Biochemist: How does a small protein grip a surface where greasy, flexible methionines lie beside exposed polar backbone? That is the problem posed by this SCP2 domain-containing protein from Thermoplasmatales.

The target sequence is: MASSDILKEMIGQFSGNELVKKEIAGFDKTFQFSTTEGKDYFVTVTSGDVKFAEGKAPSASVTITGKDEVLSDLYLGKADPVMSYMSGKIKVSGDIMSATKIMGLLKKLKK

The starting minibinder, 77 residues long, is: QKKIKEVEIFALKDDKEGVKDAREFARIIRKYYPNIKVTVIPVPEDDEELLEKFYKYKKEQGNDGGKFAVRVIYEDD

Predicted structure:
Amino acid sequence: MASSDILKEMIGQFSGNELVKKEIAGFDKTFQFSTTEGKDYFVTVTSGDVKFAEGKAPSASVTITGKDEVLSDLYLGKADPVMSYMSGKIKVSGDIMSATKIMGLLKKLKK
Amino acid sequence: QKKIKEVEIFALKDDKEGVKDAREFARIIRKYYPNIKVTVIPVPEDDEELLEKFYKYKKEQGNDGGKFAVRVIYEDD
Repeated sequence: MASSDILKEMIGQFSGNELVKKEIAGFDKTFQFSTTEGKDYFVTVTSGDVKFAEGKAPSASVTITGKDEVLSDLYLGKADPVMSYMSGKIKVSGDIMSATKIMGLLKKLKK
Repeated sequence: QKKIKEVEIFALKDDKEGVKDAREFARIIRKYYPNIKVTVIPVPEDDEELLEKFYKYKKEQGNDGGKFAVRVIYEDD
């Protein structure tokens, strides 16, 4: 299962979740994901809503680049985002603190 | 493989939000990776050498749109 499919499914599970809406209130950002294999997709957070789309966003606050398997492991909670960043398994362009916030949200919802 | 020994986190001294973000990132590393030495380095605006390092590491390690720079120091092989 490609990393884009995993994230799309997880975003669908967040839709309508009041805990998620509270956590991201006032947090309007676009997160671009790009695999080293060439696949692009993005997540838009606006007005307490989270949406997935394929391709490149018109503008992105944060771009996360890595191997498809590495990104899949991050979404599934099998790899730590801070260690992956520090070890160079992912590259982050833009604000890393925003990136850690979204990854922390994913961990909270994987109970 | 290479093991991370130390992490240095640079923030512009007069950017209070940048210093706050750097300390929070350091806190996260110390909490989950207690064997990694973490140092937060405030960069004065008049220290040309540290300013060059700040912008160099922001580019090399990432976080170019954030308010702090990260340098990772590995243990010898």

Structural biologist: All the structures and binding effects I describe are computed predictions, and none is a measurement. The target site runs from Asp80 to Thr100, so lower numbers here belong to the binder. Initially, binder Phe25 lies against target Val82, Tyr85, Ile96 and Met97, while Ile4, Ile29 and Val72 gather around target Met86. Each candidate is compared with the parent sequence, meaning the best design so far.

Biochemist: What does Asp14 to Glu do for target engagement?

Structural biologist: Predicted engagement is about the same. Neither acid makes a lasting target contact from this binder loop, so the parent sequence stays.

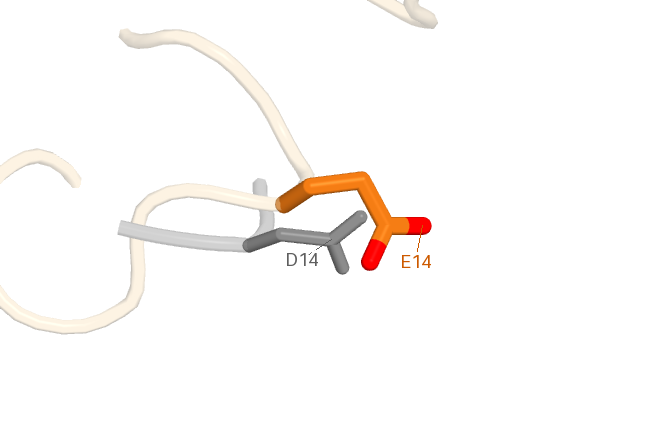
Asp14 to Glu, with no target residue near enough to draw; close-ups show old side chains in gray, new ones in orange and target residues in blue. The close-ups each come from a single predicted structure, whose polar contacts are dashed; a bond that most other predictions lack is treated as absent in the text.

Biochemist: Would I regret ordering Asn63 to Arg, Asp64 to Thr and Tyr74 to Leu together?

Structural biologist: Probably; predicted binding gets far worse. In the parent's loop, Asn63 hydrogen-bonds to the backbone of target Val92 and Ile96, and Asp64 to target Ser93. Tyr74, on the third strand, only grazes the target. The candidate has no reliable placement, perhaps because those bonds are disrupted, but I can't blame any single mutation.

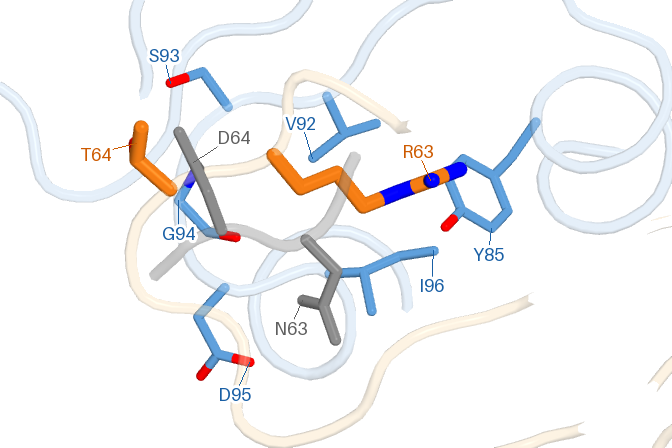
Asn63 to Arg and Asp64 to Thr, overlaid on the parent's pose near target Tyr85 and Val92 through Ile96.

Biochemist: Is the candidate with Phe25 to Lys, Ile36 to Arg and Asn63 to Met a stronger binder than the parent sequence?

Structural biologist: No, it is predicted to be far weaker, with no convincing docked arrangement. Lysine puts a charge where the first helix's Phe25 meets hydrophobic target residues, arginine adds another in a loop near target Met83 and Met86, and methionine removes Asn63's amide. Any of these could contribute.

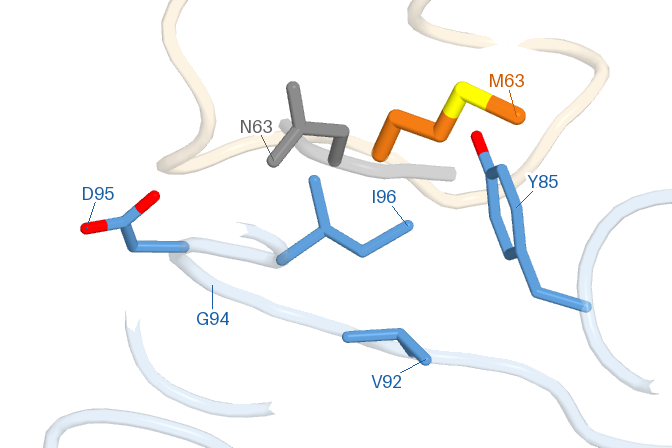
Asn63 to Met, overlaid on the parent's pose near target Tyr85, Val92, Gly94 and Ile96.

Biochemist: Before I put Tyr32 to Glu with Gln61 to Met on the order sheet, does the pair hurt binding?

Structural biologist: No, it is predicted to help, and both mutations carry forward. On the second helix, Gln61 touches target Tyr85 and hydrogen-bonds to the backbone of Tyr85 and Met86. Met61 packs against both residues and bonds to Tyr85 through its own backbone. Binder Tyr33 also gains contact with Met86. Glu32, on the first helix, replaces a tyrosine with no steady contact and sits near the like-charged target Asp80. I suspect the added nonpolar packing outweighs that repulsion, though the two mutations aren't separated.

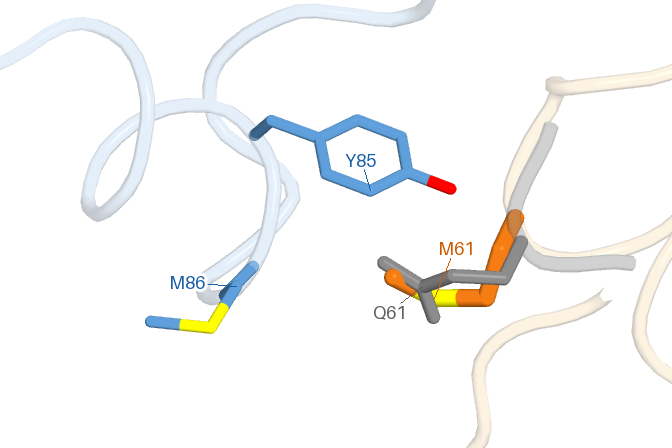
Gln61 to Met beside target Tyr85 and Met86.

Biochemist: What do you predict for Phe25 to Ser with Tyr33 to Phe?

Structural biologist: Much weaker predicted engagement, with no dependable bound position. Serine can't cover target Tyr85, Ile96 and Met97 as Phe25 does, and phenylalanine lacks the hydroxyl that lets loop residue Tyr33 bond to target Asp80. Either loss might matter.

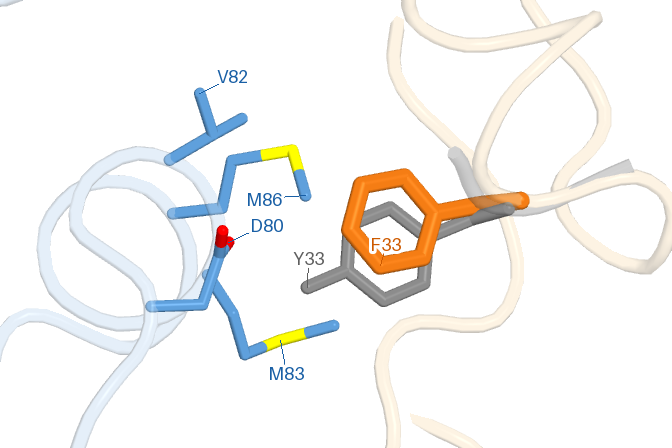
Tyr33 to Phe, overlaid on the parent's pose near target Asp80, Val82, Met83 and Met86.

Biochemist: Would I regret a candidate combining Ile36 to Trp, Gly65 to Gln and Tyr74 to Ala?

Structural biologist: Not really; modelled binding is about unchanged, so the parent stays. Trp36 rests on target Met83 and Met86, which isoleucine only brushes. However, Gln65 loses the loop glycine's backbone hydrogen bond to target Gly94, and Ala74 gives up a marginal contact. Other binder residues trade contacts around Met86, so gains and losses may cancel.

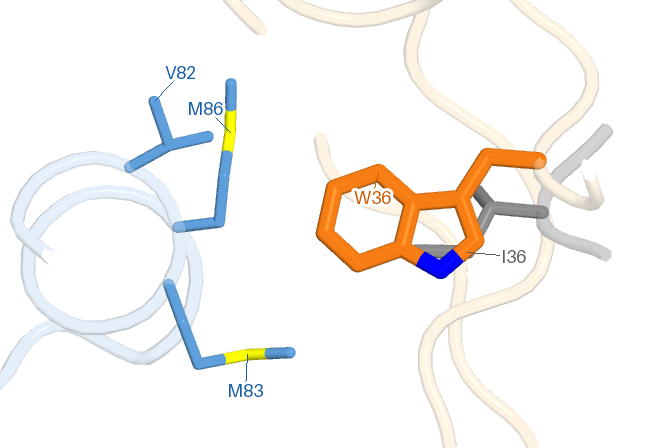
Ile36 to Trp beside target Val82, Met83 and Met86.

Biochemist: Does Lys20 to Arg make a stronger binder than the parent sequence?

Structural biologist: No, the prediction is about equivalent. This first-helix position keeps its positive charge, and neither side chain steadily touches the target.

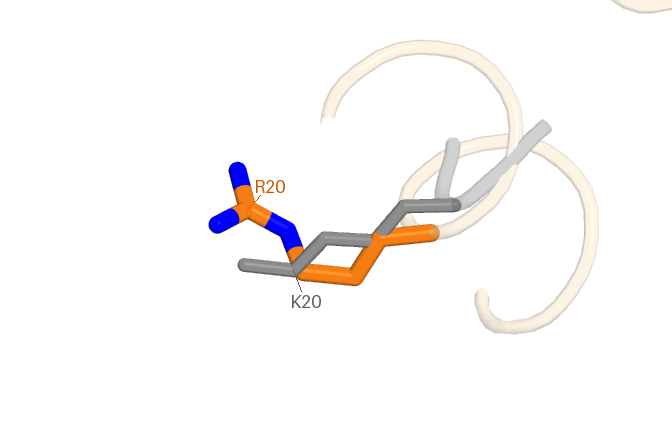
Lys20 to Arg, with no target residue close enough to show.

Biochemist: Before I order Tyr74 to Arg, does it hurt binding?

Structural biologist: No, it actually improves computed binding and joins the parent sequence. The contacts don't explain why: both residues merely skim target Met86 and Ser87 from the third strand, and binder Ile4 loses its contact with target Met83.

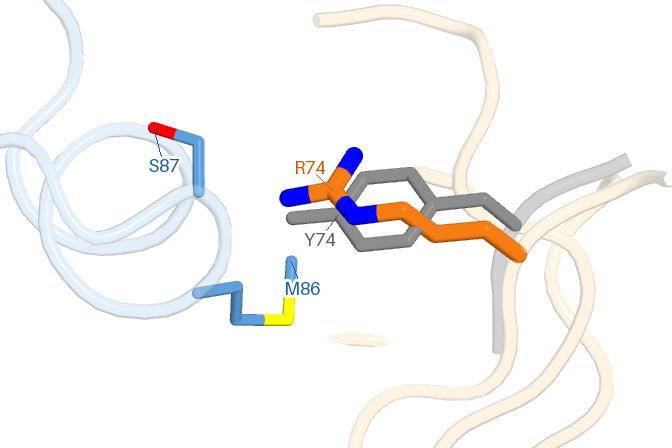
Tyr74 to Arg beside target Met86 and Ser87.

Biochemist: What is the consequence of Gly62 to Gln for engagement?

Structural biologist: Essentially none is expected, and glycine stays. Glutamine reaches from the loop to lie against target Lys91, where glycine makes only glancing contact, but binder Met61 loses its packing on target Met86. That may be an even trade.

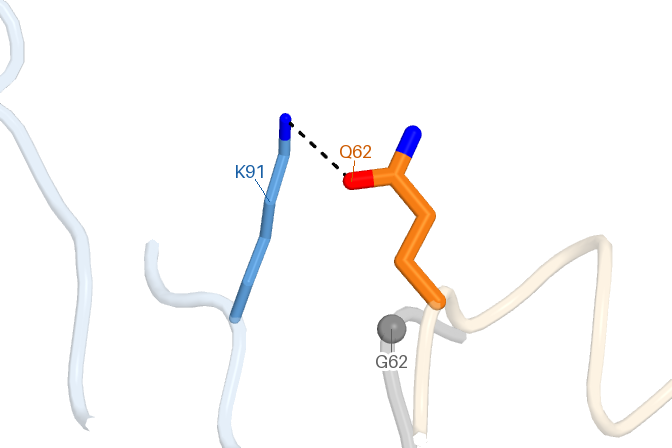
Gly62 to Gln beside target Lys91.

Biochemist: Would I regret ordering Tyr55 to Glu, Asp64 to Glu and Phe68 to Met?

Structural biologist: No, predicted binding improves, and all three enter the parent sequence. Position 55, on the second helix, has no steady target contact either way. Glu64 loses a faint contact with target Ser93, which binder Asn63 now packs against. In the same loop, Met68 keeps Phe68's contact with target Ile96 but not Met97. A flexible methionine might fit more comfortably there, but the contacts offer no clear explanation, and the credit belongs to the group.

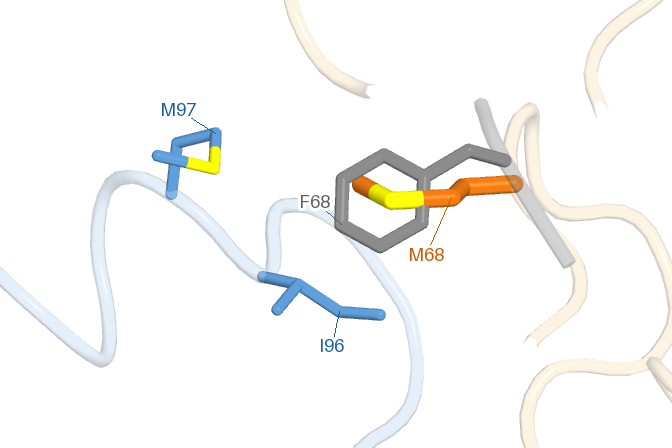
Phe68 to Met beside target Ile96 and Met97.

Biochemist: Is the Glu32 to Leu candidate stronger than its parent?

Structural biologist: No, it is modelled as equivalent, so Glu32 remains. Leucine removes the like-charge pairing with target Asp80 and touches Val82, while binder Phe25 gains contact with target Ile96. That sounds favorable, so the flat result suggests the repulsion costs little.

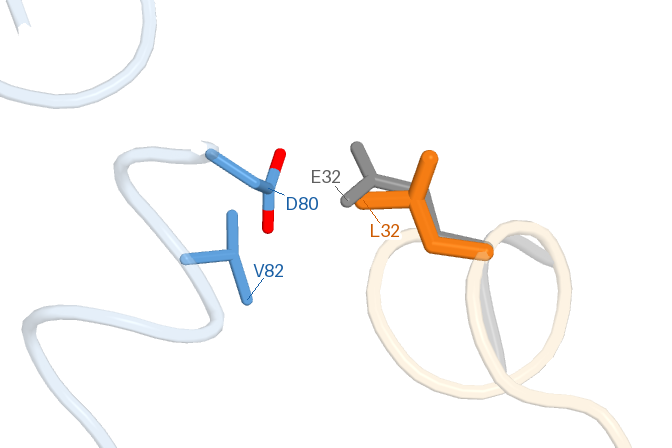
Glu32 to Leu beside target Asp80 and Val82.

Biochemist: Before Ile4 to Val with Tyr33 to Trp goes on the order sheet, does binding suffer?

Structural biologist: Yes, predicted binding suffers. Near the binder's amino terminus, the shorter Val4 scarcely reaches target Met86, which Ile4 packs against. Trp33 spreads over target Asp80, Val82, Met83 and Met86 but loses tyrosine's hydrogen bond to Asp80. Binder Arg74 gains contacts with target Met86 and Ser87, apparently without compensating. Either mutation could be responsible.

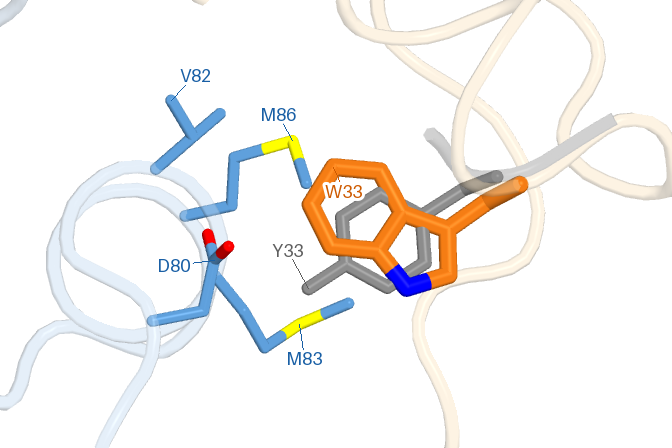
Tyr33 to Trp beside target Asp80, Val82, Met83 and Met86.

Biochemist: How should Leu12 to Ile affect engagement?

Structural biologist: The prediction shows no real change. Both isomers sit on the binder's first strand without a persistent target contact.

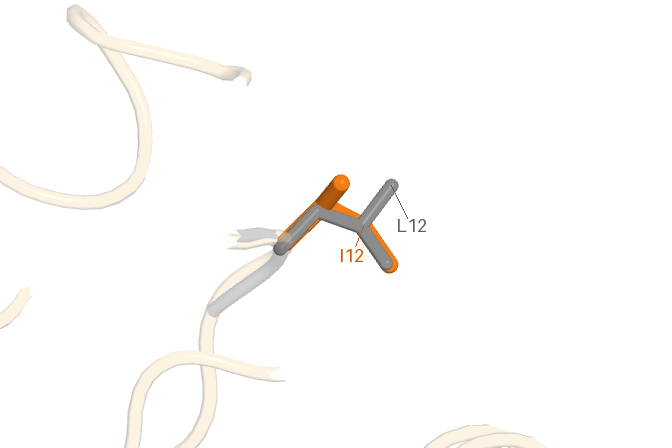
Leu12 to Ile, with no target residue within drawing range.

Biochemist: Is Val7 to Tyr something I'd regret ordering?

Structural biologist: Probably; computed binding is far worse. Val7, also on the first strand, lightly touches target Met86, whereas the tyrosine candidate finds no trustworthy placement. My inference is that the large ring crowds either the binder's own core or the space that receives Met86.

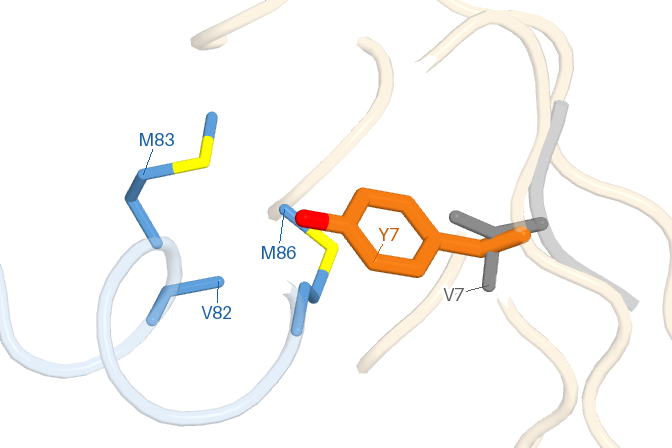
Val7 to Tyr, overlaid on the parent's pose near target Val82, Met83 and Met86.

Biochemist: Does Glu24 to Arg with Glu60 to Ala give a stronger binder?

Structural biologist: No, expected binding is equivalent, and neither is kept. On the first helix, Arg24 lies against target Met97 as glutamate does, presumably using its hydrocarbon stem. On the second, position 60 bonds to target Lys91 through its backbone, which alanine preserves.

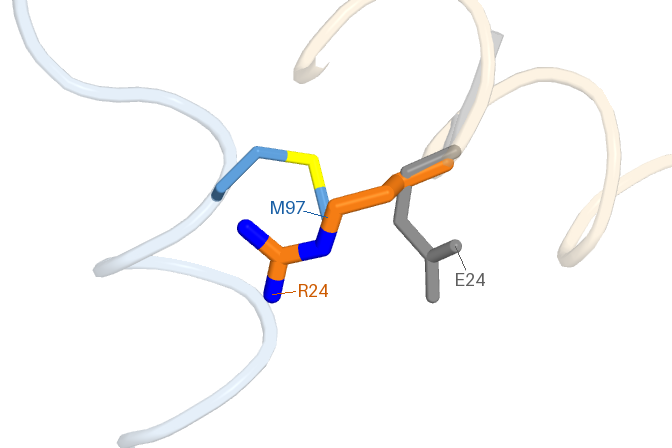
Glu24 to Arg beside target Met97.

Biochemist: Before I order Asn63 to Leu, tell me: does it hurt binding?

Structural biologist: Yes, predicted binding suffers badly. In this parent, Asn63 rests on target Ser93 and hydrogen-bonds to the backbone of Gly94. Leucine exchanges those contacts for packing on target Tyr85 and Ile96. It is similar in size but has no amide, which suggests that this spot needs a partner for the target's backbone. The arginine and methionine candidates fit that reading, although they carry other mutations.

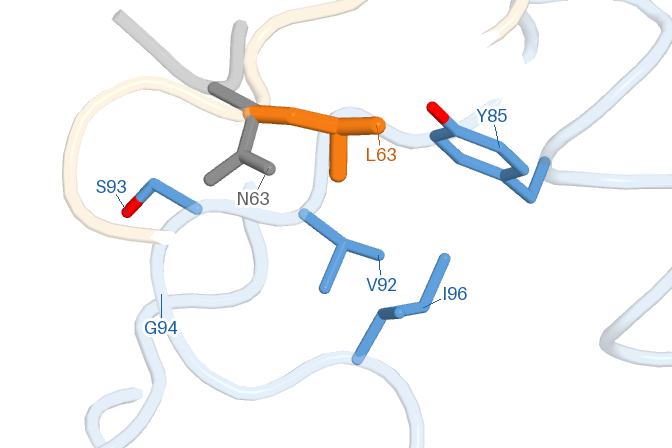
Asn63 to Leu beside target Tyr85, Val92, Ser93, Gly94 and Ile96.

Biochemist: Which design comes out best overall?

Structural biologist: The one carrying Tyr32 to Glu, Tyr55 to Glu, Gln61 to Met, Asp64 to Glu, Phe68 to Met and Tyr74 to Arg. It is predicted to bind far better than the start, with a confidently modelled interface.

Its sequence is: QKKIKEVEIFALKDDKEGVKDAREFARIIRKEYPNIKVTVIPVPEDDEELLEKFEKYKKEMGNEGGKMAVRVIREDD

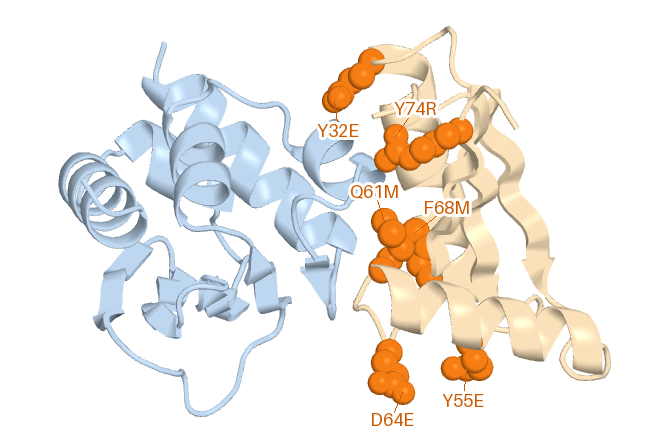
The whole final complex, with the target pale blue, the binder pale orange and side chains that differ from the start as orange spheres.

Biochemist: So what does this target want from a binder?

Structural biologist: The predictions favor a hydrophobic face flanked by specific hydrogen bonds. Binder Ile4, Ile29 and Val72 supply aliphatic packing around target Met86. Aromatic Phe25 covers target Val82, Tyr85 and Met97, with nonpolar Met61 and Val70 also on Tyr85, and Met68 on target Ile96. At the flanks, they favor asparagine at 63 for the target's backbone and, less certainly, tyrosine at 33 for target Asp80. Arginine is preferred to tyrosine at 74 for unclear reasons, while positions 12, 14 and 20 tolerate conservative swaps.

They argue against a bulky ring at 7, a hydrophobic replacement for Asn63 and, judging only from combined mutations, a charged or small polar residue at 25. Extra nonpolar contact alone brings no dependable predicted gain, especially when it costs a hydrogen bond.